Substitutions in an antibody Fv against an HMA domain-containing protein

The target is an HMA domain-containing protein from a Verrucomicrobiota bacterium.

Target sequence: MDDEAKNLSGAEEYVSLSIEITKPIDPKTEKNIREAVEKADGILDDSLHLTEKTITICYDPVRLGKDEVVNLLKQAGAEFDSVQADRAPLL

Starting heavy (HC) and light (LC) chains, each numbered sequentially: VH: DVQLQESGPSLVKPSQTLSLTCSVTGDSITSSYWSWIRKFPGNRLEYMGYVDYDGDAYYNPSLKSRISITRDTSKNQYYLDLNSVTTEDTATYYCANGFLSYWGQGTLVTVSA VL: DIVLTQSPATLSVTPGNSVSLSCRASQSVRKSLHWYQQKSHESPRLLIKYARTRASGIPSRFRGRGRGTRFRLSINSVETEDFGMYFCQQRYDLPYTFGGGTKLEIK

Predicted starting complex, target first:
């Protein structure tokens, strides 16, 4: 609850990306993704969830664009073809 | 649902090679990376290593030249070989998926003369 | 290797009461700290992933908190099925490591 409030930009919503990966995430890639997400401004705190097959992440659309988040994940070594974007309400 | 099951001998003599099989059902082993973990008497857990979806492996430096983790995708199995065992290798051995959310039931391997 | 230190080693509790278990890491693991339960003659069961997120099927009485080097697992209103060993585990850096465990036993 309090942690999500730290990332508020005044926006009423965040974007939630849901990603089905095409190459399973190994330990090195997981670490690279986690570190890249922590460095990025505009990712909702505690919103990154990884399994071997999926990535879910929320970001503030005022601070980051979808393409920036996609590029950040791909640069960290994630492989995927497409993303599903949905609204994530602050409430 | 992914299920994992260890199989292999329960008794191994010192200096021999401990060999275990993990059989995976409910998913293809190419869809993840797969781990071996062991639990010593006294409840100490040790991550031994993994084999990834490409067949490449990682080994805990503590086991370095003694360990090999391999797989056979046609059988949907992966394997642990631990060479030159001593009584200190007595432990319950577990196979698990990469994120350690699915575990086999474990198999106790005793190393004894 | 990142060392995880769990305390207490043993915790005696009457069912219905609440407990809190501690895990400390020798260096920051950020949020990649996970909690497992292991009952006698069973394999480990994932309870909490990434410090605070309950795994699928885990009752809400289990709660995790913390980040960096200090973590806690809380069990509100302990049930008889909750007795057993509890391990913390980090997946931030290889080799992955486990804590020494906390035994939760009936008082």
């Amino acid at each position: 609850m309090d942690d999500e409030a730290k990332n508020l930009s005044g926006a009423e919503e965040y974007v939630s990306l849901s990603i089905e990966i095409t190459k399973p995430i190994d330990p090195k890639t997981e670490k690279n993704i986690r570190e890249a997400v922590e460095k990025a401004d505009g990712i909702l705190d505690d919103s990154l969830h990884l399994t071997e097959k999926t990535i879910t992440i929320c970001y503030d659309p005022v601070r980051l664009g979808k393409d920036e988040v996609v590029n950040l994940l791909k640069q960290a070594g994630a492989e995927f073809d497409s993303v599903q974007a949905d609204r994530a309400p602050l409430l | 649902d992914v299920q994992l099951q260890e199989s292999g001998p329960s008794l191994v003599k010192p200096s021999q090679t401990l060999s275990l099989t993990c059989s995976v059902t409910g998913d293809s082993i190419t869809s993840s990376y797969w781990s071996w973990i062991r639990k010593f008497p006294g409840n100490r857990l040790e991550y031994m290593g993994y084999v990834d979806y490409d067949g490449d492996a990682y080994y805990n430096p503590s086991l370095k030249s003694r360990i090999s983790i391999t797989r056979d995708t046609s059988k949907n199995q992966y394997y642990l070989d631990l060479n030159s065992v001593t009584t200190e290798d007595t432990a319950t051995y577990y196979c698990a998926n990469g994120f350690l959310s699915y575990w086999g039931q474990g198999t106790l391997v005793t190393v004894s003369a | 290797d990142i060392v995880l230190t769990q305390s207490p080693a043993t915790l005696s509790v009457t069912p219905g009461n609440s407990v809190s278990l501690s895990c400390r890491a020798s260096q920051s693991v950020r949020k990649s700290l996970h909690w497992y339960q292991q009952k006698s003659h069973e394999s480990p069961r994932l309870l909490i992933k990434y410090a605070r997120t309950r795994a699928s099927g885990i009752p809400s009485r289990f709660r995790g908190r913390g980040r960096g080097t200090r973590f806690r697992l809380s069990i509100n209103s302990v049930e008889t099925e909750d007795f057993g060993m509890y391990f913390c585990q980090q997946r931030y850096d290889l080799p992955y490591t486990f804590g020494g465990g906390t035994k939760l036993e009936i008082k």

Nothing here is measured: all structures and effects on binding are computed.

Step 1 changes HC Y to F at position 53 and F to L at position 99. HC Y53 hydrogen-bonds to target K23 and lies against K23 and P24, while HC F99 contacts target E30, L50, T51 and E52. Predicted affinity is far lower than at the start. No reliable complex emerges, leaving the cause unclear.

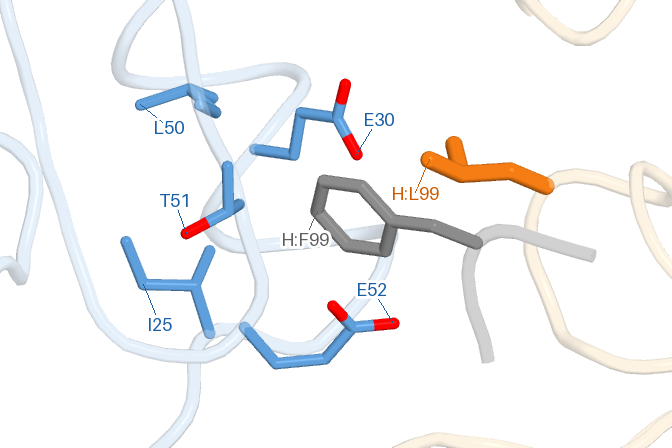
HC F (gray) to L (orange) at position 99, with target I25, E30 and L50 to E52 in blue. Here and below, any dashes link polar atoms that lie close in one sampled model; the text goes by what most predictions agree on, which may be fewer bonds.

Step 2 makes only HC F to L at position 99, replacing the ring beside target L50 to E52. The variant ranks far lower than the start. Its binding mode is uncertain, suggesting that the smaller leucine cannot replace the ring in this background.

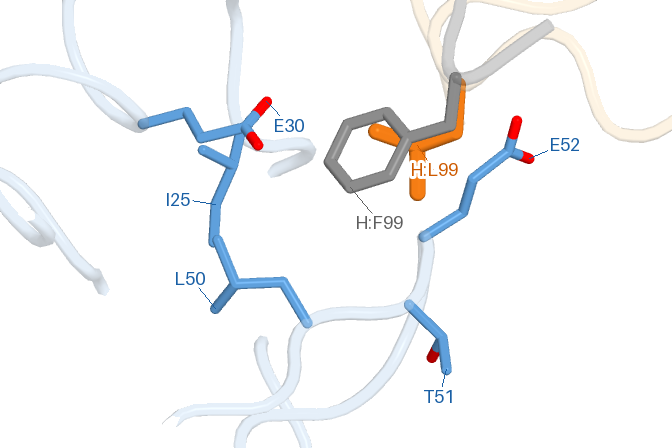
HC F to L at position 99, with target I25, E30 and L50 to E52.

Step 3 pairs HC Y to F at position 53, beside target K23, with HC F to P at position 99, whose backbone hydrogen-bonds to target E52. This is predicted to diminish binding sharply, so the start remains the running best. No dependable structure results, although proline may distort the loop.

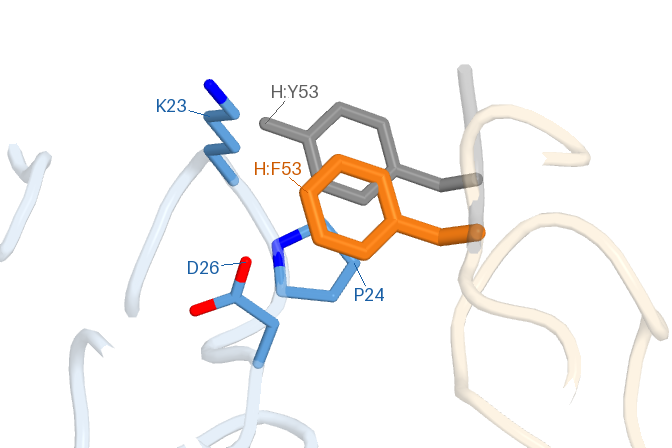
HC Y to F at position 53, with target K23, P24 and D26.

Step 4 combines HC S to D at position 32, Y to H at position 53 and F to L at position 99. The serine and phenylalanine contact target E52, and the tyrosine target K23. Predicted affinity is higher, and this becomes the running best. HC H53 rests against target K23 and P24, and HC L99 against target L50 to E52. HC S101 gains a hydrogen bond to target E52, and LC Y92 engages target R34. These gains may offset placing HC D32 near the like-charged target E52, and leucine apparently depends on one or both accompanying substitutions.

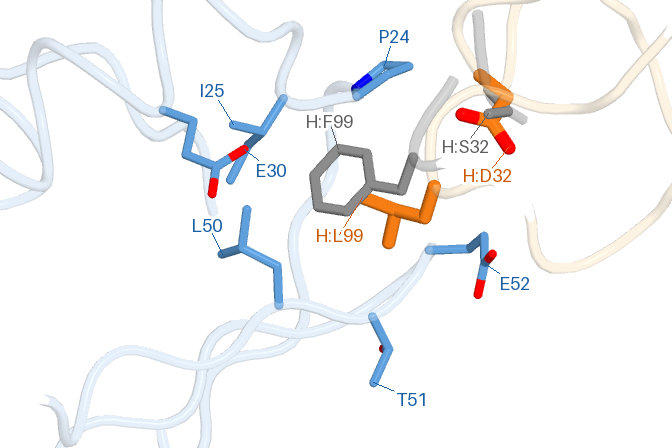
HC F to L at position 99 and S to D at position 32, with target P24 and L50 to E52.

Step 5 changes HC D to L at position 27, HC D to E at position 52 and LC Y to H at position 92. HC D27 has no stable contact, HC D52 lies near target D26, and LC Y92 leans on target R34. The combination is expected to reduce affinity greatly. The complex is too uncertain to implicate any one substitution.

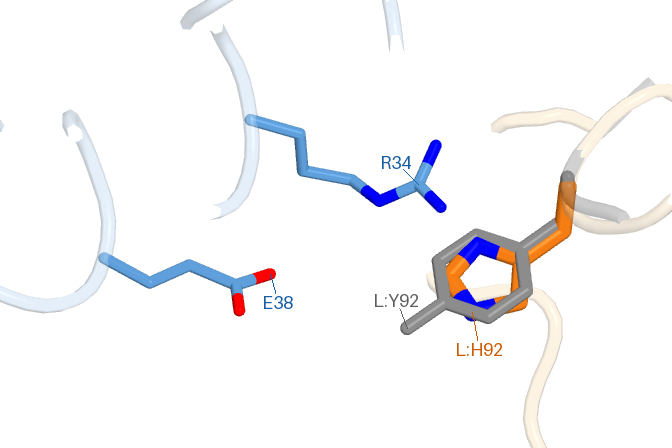
LC Y to H at position 92, overlaid on the earlier pose, with target R34 and E38.

Step 6 substitutes HC S to F at position 31, where serine grazes target P24. It ranks lower. The ring only skims target P24 and E52, and LC R67 loses its salt bridge to target D46, so the bulk seems to bring no useful packing.

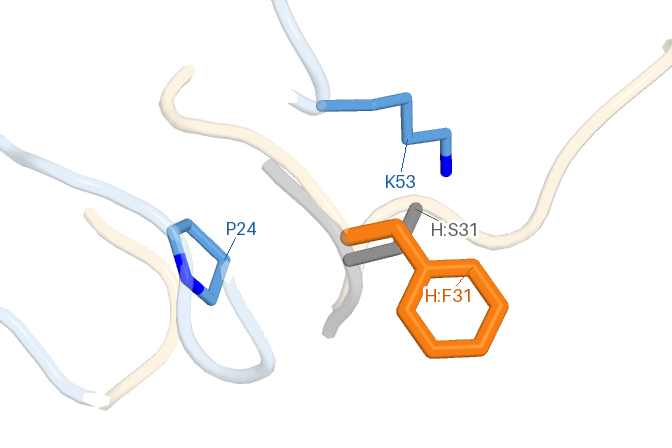
HC S to F at position 31, with target P24 and K53.

Step 7 changes LC R to K at position 52, which lacks a persistent target contact. Predicted affinity is essentially unchanged, and arginine stays. Lysine finds no partner either, which probably explains the tie.

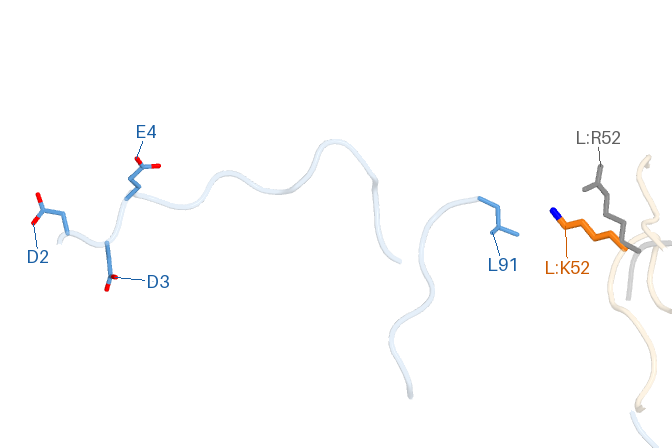
LC R to K at position 52, with target D2, D3, E4 and L91.

Step 8 makes HC Y to R at position 50, replacing a ring that lies against target P27. Predicted affinity is much lower. The Fv cannot be placed reliably; a flexible, charged side chain may be a poor partner for the nonpolar proline.

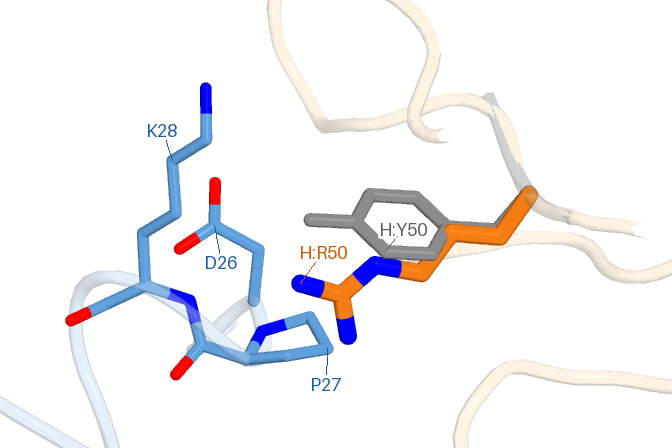
HC Y to R at position 50, overlaid on the earlier pose, with target D26, P27 and K28.

Step 9 changes LC Y to S at position 92, which holds target R34 through packing and a backbone hydrogen bond. This alone is predicted to diminish binding greatly. No well-defined complex forms, plausibly because serine lacks the broad ring that supports the arginine.

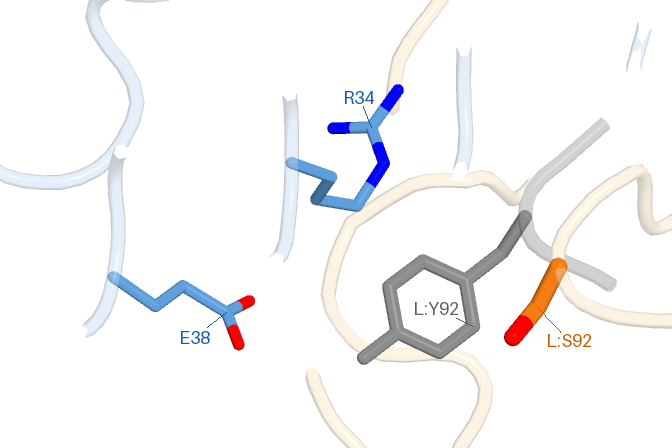
LC Y to S at position 92, with target R34 and E38.

Step 10 combines HC S to A at position 31, at the edge of target P24, with LC Y to L at position 92, against target R34. The pair ranks far lower. Alanine still brushes target P24, but leucine loses target R34, the Fv shifts, and HC N97 loses its hydrogen bond to target E52. Hydrophobic bulk alone seems unable to replace the tyrosine.

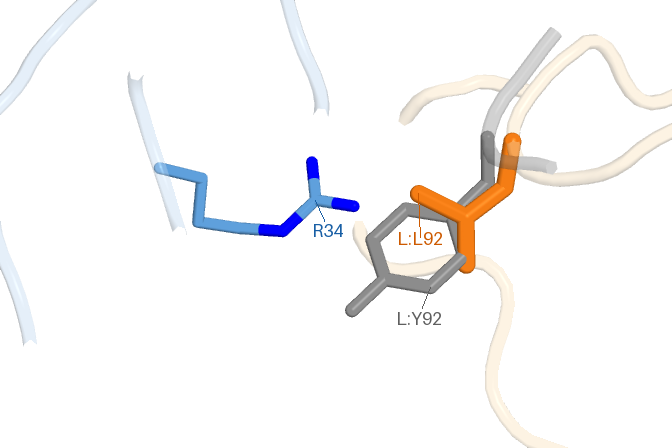
LC Y to L at position 92, with target R34 and the earlier binder overlaid on the new pose.

Step 11 changes HC D to N at position 32, near target E52, and LC R to K at position 52, which has no steady partner. Predicted affinity is far lower. Yet asparagine removes a like-charge pairing and contacts target E52, and lysine forms a salt bridge with target D46. Since lysine alone is neutral, asparagine is the likelier cause, perhaps through the loosening of HC L99 and LC Y50 from target L50.

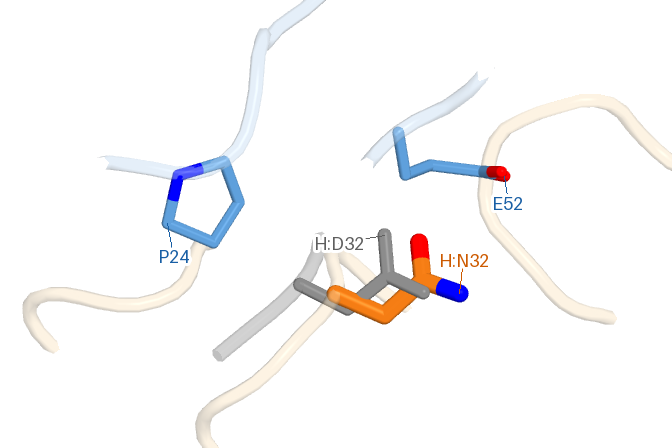
HC D to N at position 32, with target P24 and E52.

Step 12 makes HC S to K at position 31, Y to W at position 33 and Y to L at position 50. The original residues respectively graze target P24, cover I25 to P27 and contact P27. The set is expected to reduce affinity. Tryptophan additionally reaches target E30 and leucine keeps target P27, but HC L99 loses target L50 and E52, which may outweigh the gain.

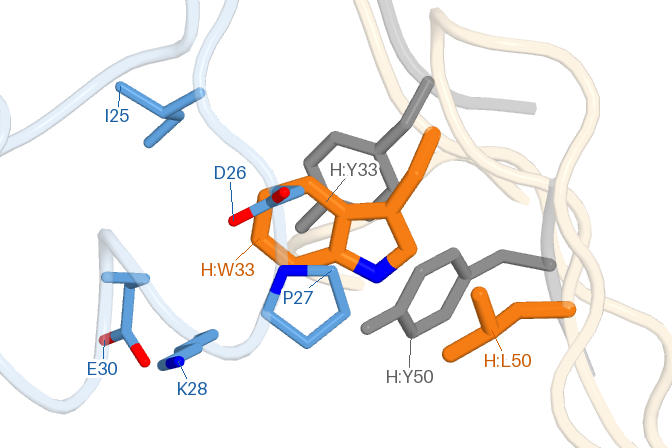
HC Y to W at position 33 and Y to L at position 50, with target I25 to K28 and E30.

Step 13 substitutes HC D to A at position 52, whose carboxylate sits close to target D26. This is predicted to boost binding and gives the new running best. Alanine makes only glancing contact with target D26 and other contacts are unchanged, so relief of charge repulsion is the likely reason.

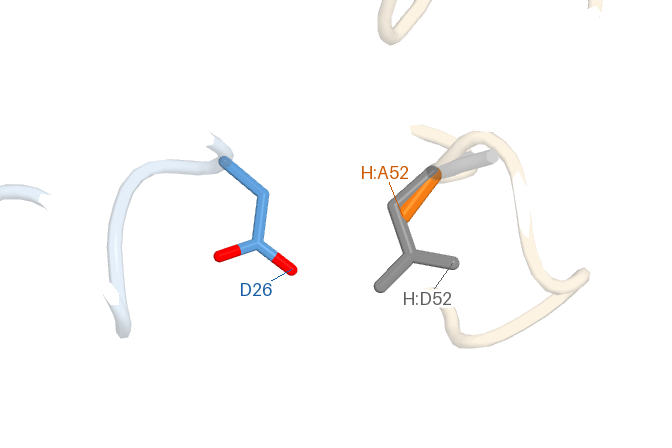
HC D to A at position 52, with target D26.

Step 14 pairs HC T to S at position 30, which skims target P24, with LC Y to K at position 92, beside target R34. It ranks far lower. Serine keeps the faint contact, whereas lysine leaves target R34, as might be expected of two positive charges.

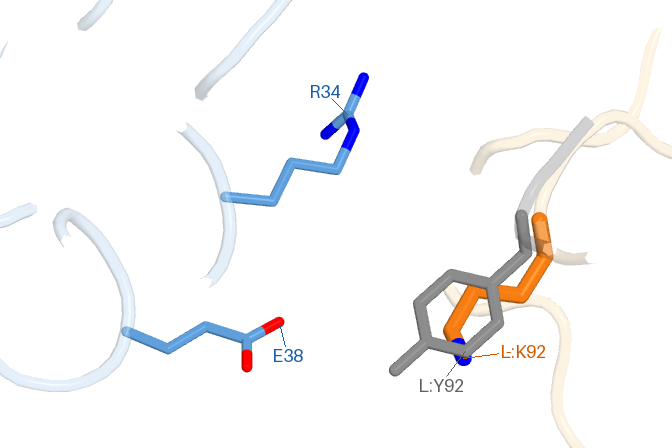
LC Y to K at position 92, with target R34 and E38.

Step 15 changes HC Y to S at position 50, against target P27, and HC S to T at position 101, hydrogen-bonded to target E52. Predicted affinity is lower. Threonine preserves the bond while serine loses the proline, making lost packing the more probable cause.

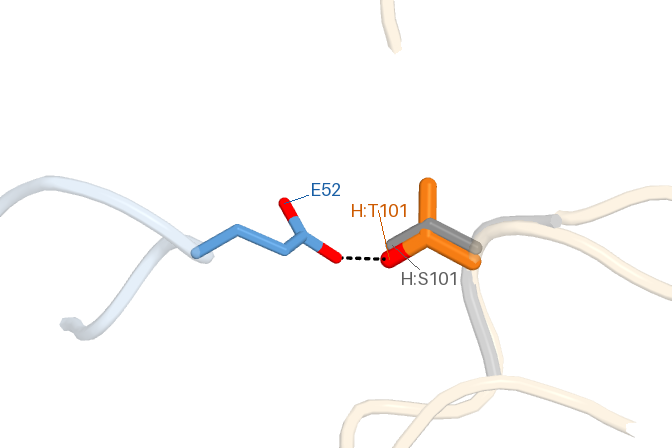
HC S to T at position 101, with target E52.

Step 16 combines HC H to V at position 53, HC D to Y at position 56 and LC R to N at position 30. The histidine contacts target K23 and P24, while salt bridges join the aspartate to target K28 and the arginine to target E38 and D46. Together they are expected to reduce affinity sharply. Valine scarcely reaches target K23, tyrosine lies against target K28, asparagine has no partner, and the Fv shifts. The losses may be cumulative.

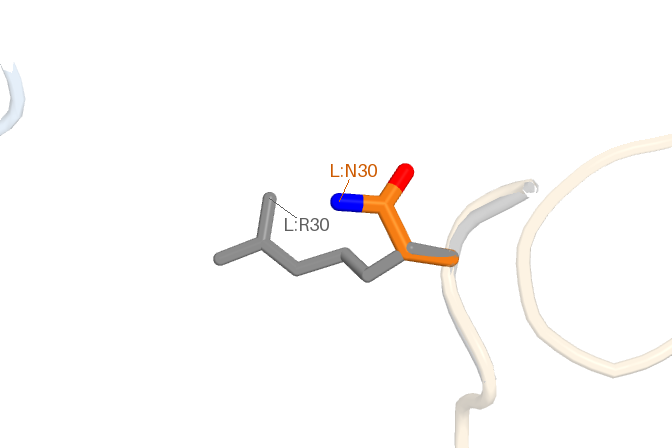
LC R to N at position 30, with the earlier binder overlaid on the new pose and no target residue near enough to draw.

Step 17 changes LC R to G at position 30, removing the side chain paired with target E38 and D46, and LC R to T at position 52, which is unengaged. Predicted affinity is higher, and both substitutions join the running best. Glycine just brushes target D46, threonine stays free, and LC R67 gains a hydrogen bond to the backbone of target D45. Less crowding of positive charge may help, but the contacts explain little and neither substitution is isolated.

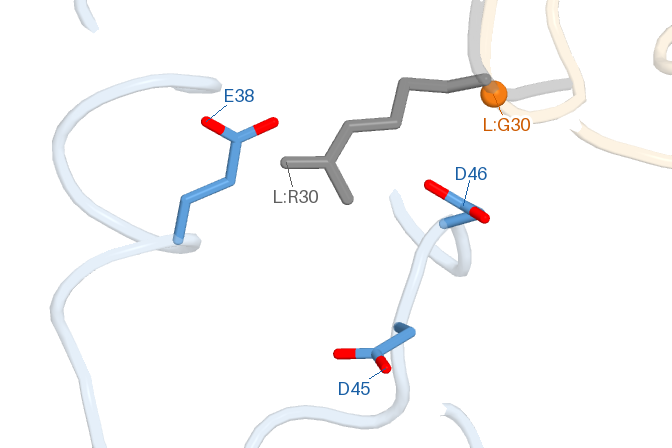
LC R to G at position 30, with target E38, D45 and D46.

Step 18 makes HC L to S at position 99, LC Y to V at position 92 and LC Y to H at position 96. The original residues respectively contact target L50 to E52, support R34 and graze P27 and E30. The variant ranks far lower. Histidine settles against target P27, but serine and valine disengage and the Fv shifts, probably because two anchors are lost together.

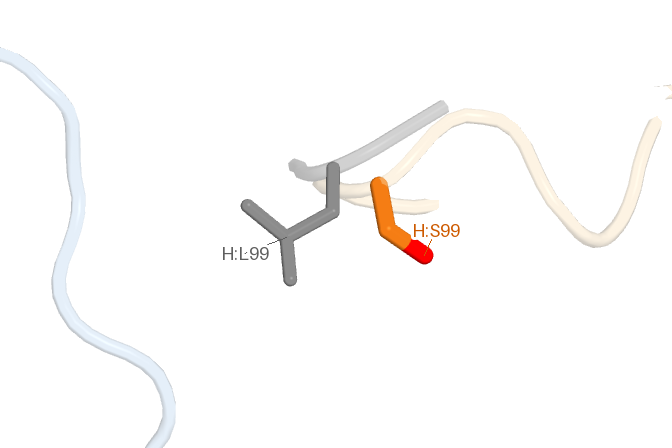
HC L to S at position 99, with the earlier binder overlaid on the new pose and no target residue near enough to draw.

The overall best design comes from step 17, with far higher predicted affinity than the start. It carries HC D32, A52, H53 and L99, and LC G30 and T52.

Final sequence: VH: DVQLQESGPSLVKPSQTLSLTCSVTGDSITSDYWSWIRKFPGNRLEYMGYVAHDGDAYYNPSLKSRISITRDTSKNQYYLDLNSVTTEDTATYYCANGLLSYWGQGTLVTVSA VL: DIVLTQSPATLSVTPGNSVSLSCRASQSVGKSLHWYQQKSHESPRLLIKYATTRASGIPSRFRGRGRGTRFRLSINSVETEDFGMYFCQQRYDLPYTFGGGTKLEIK

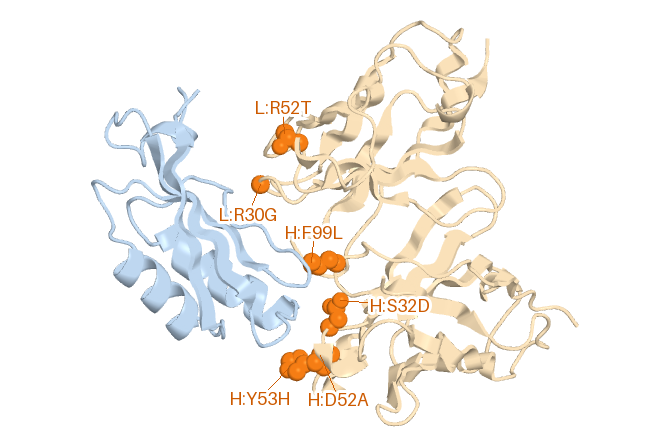
The final complex, with the target pale blue, the binder pale orange and side chains differing from the start as orange spheres.

The predictions favor a binder that holds three patches. Target K23 to P27 suits rings, here HC Y33, Y50 and H53. Target L50 to E52 suits a hydrophobic side chain at HC position 99, supported by LC Y50 and by hydrogen bonds from HC N97 and S101; leucine succeeds there only alongside HC D32 and H53. Target R34 suits tyrosine at LC position 92, and every variant replacing it ranks far lower.

The predictions also favor a small neutral residue over an acid at HC position 52, facing target D26, and accept the joint removal of LC R30 and R52. They disfavor replacing HC Y50, enlarging HC S31 or exchanging HC D32 for asparagine. Charge pairing alone is thus a poor guide here, and extra salt bridges are not expected to compensate for lost packing around target L50.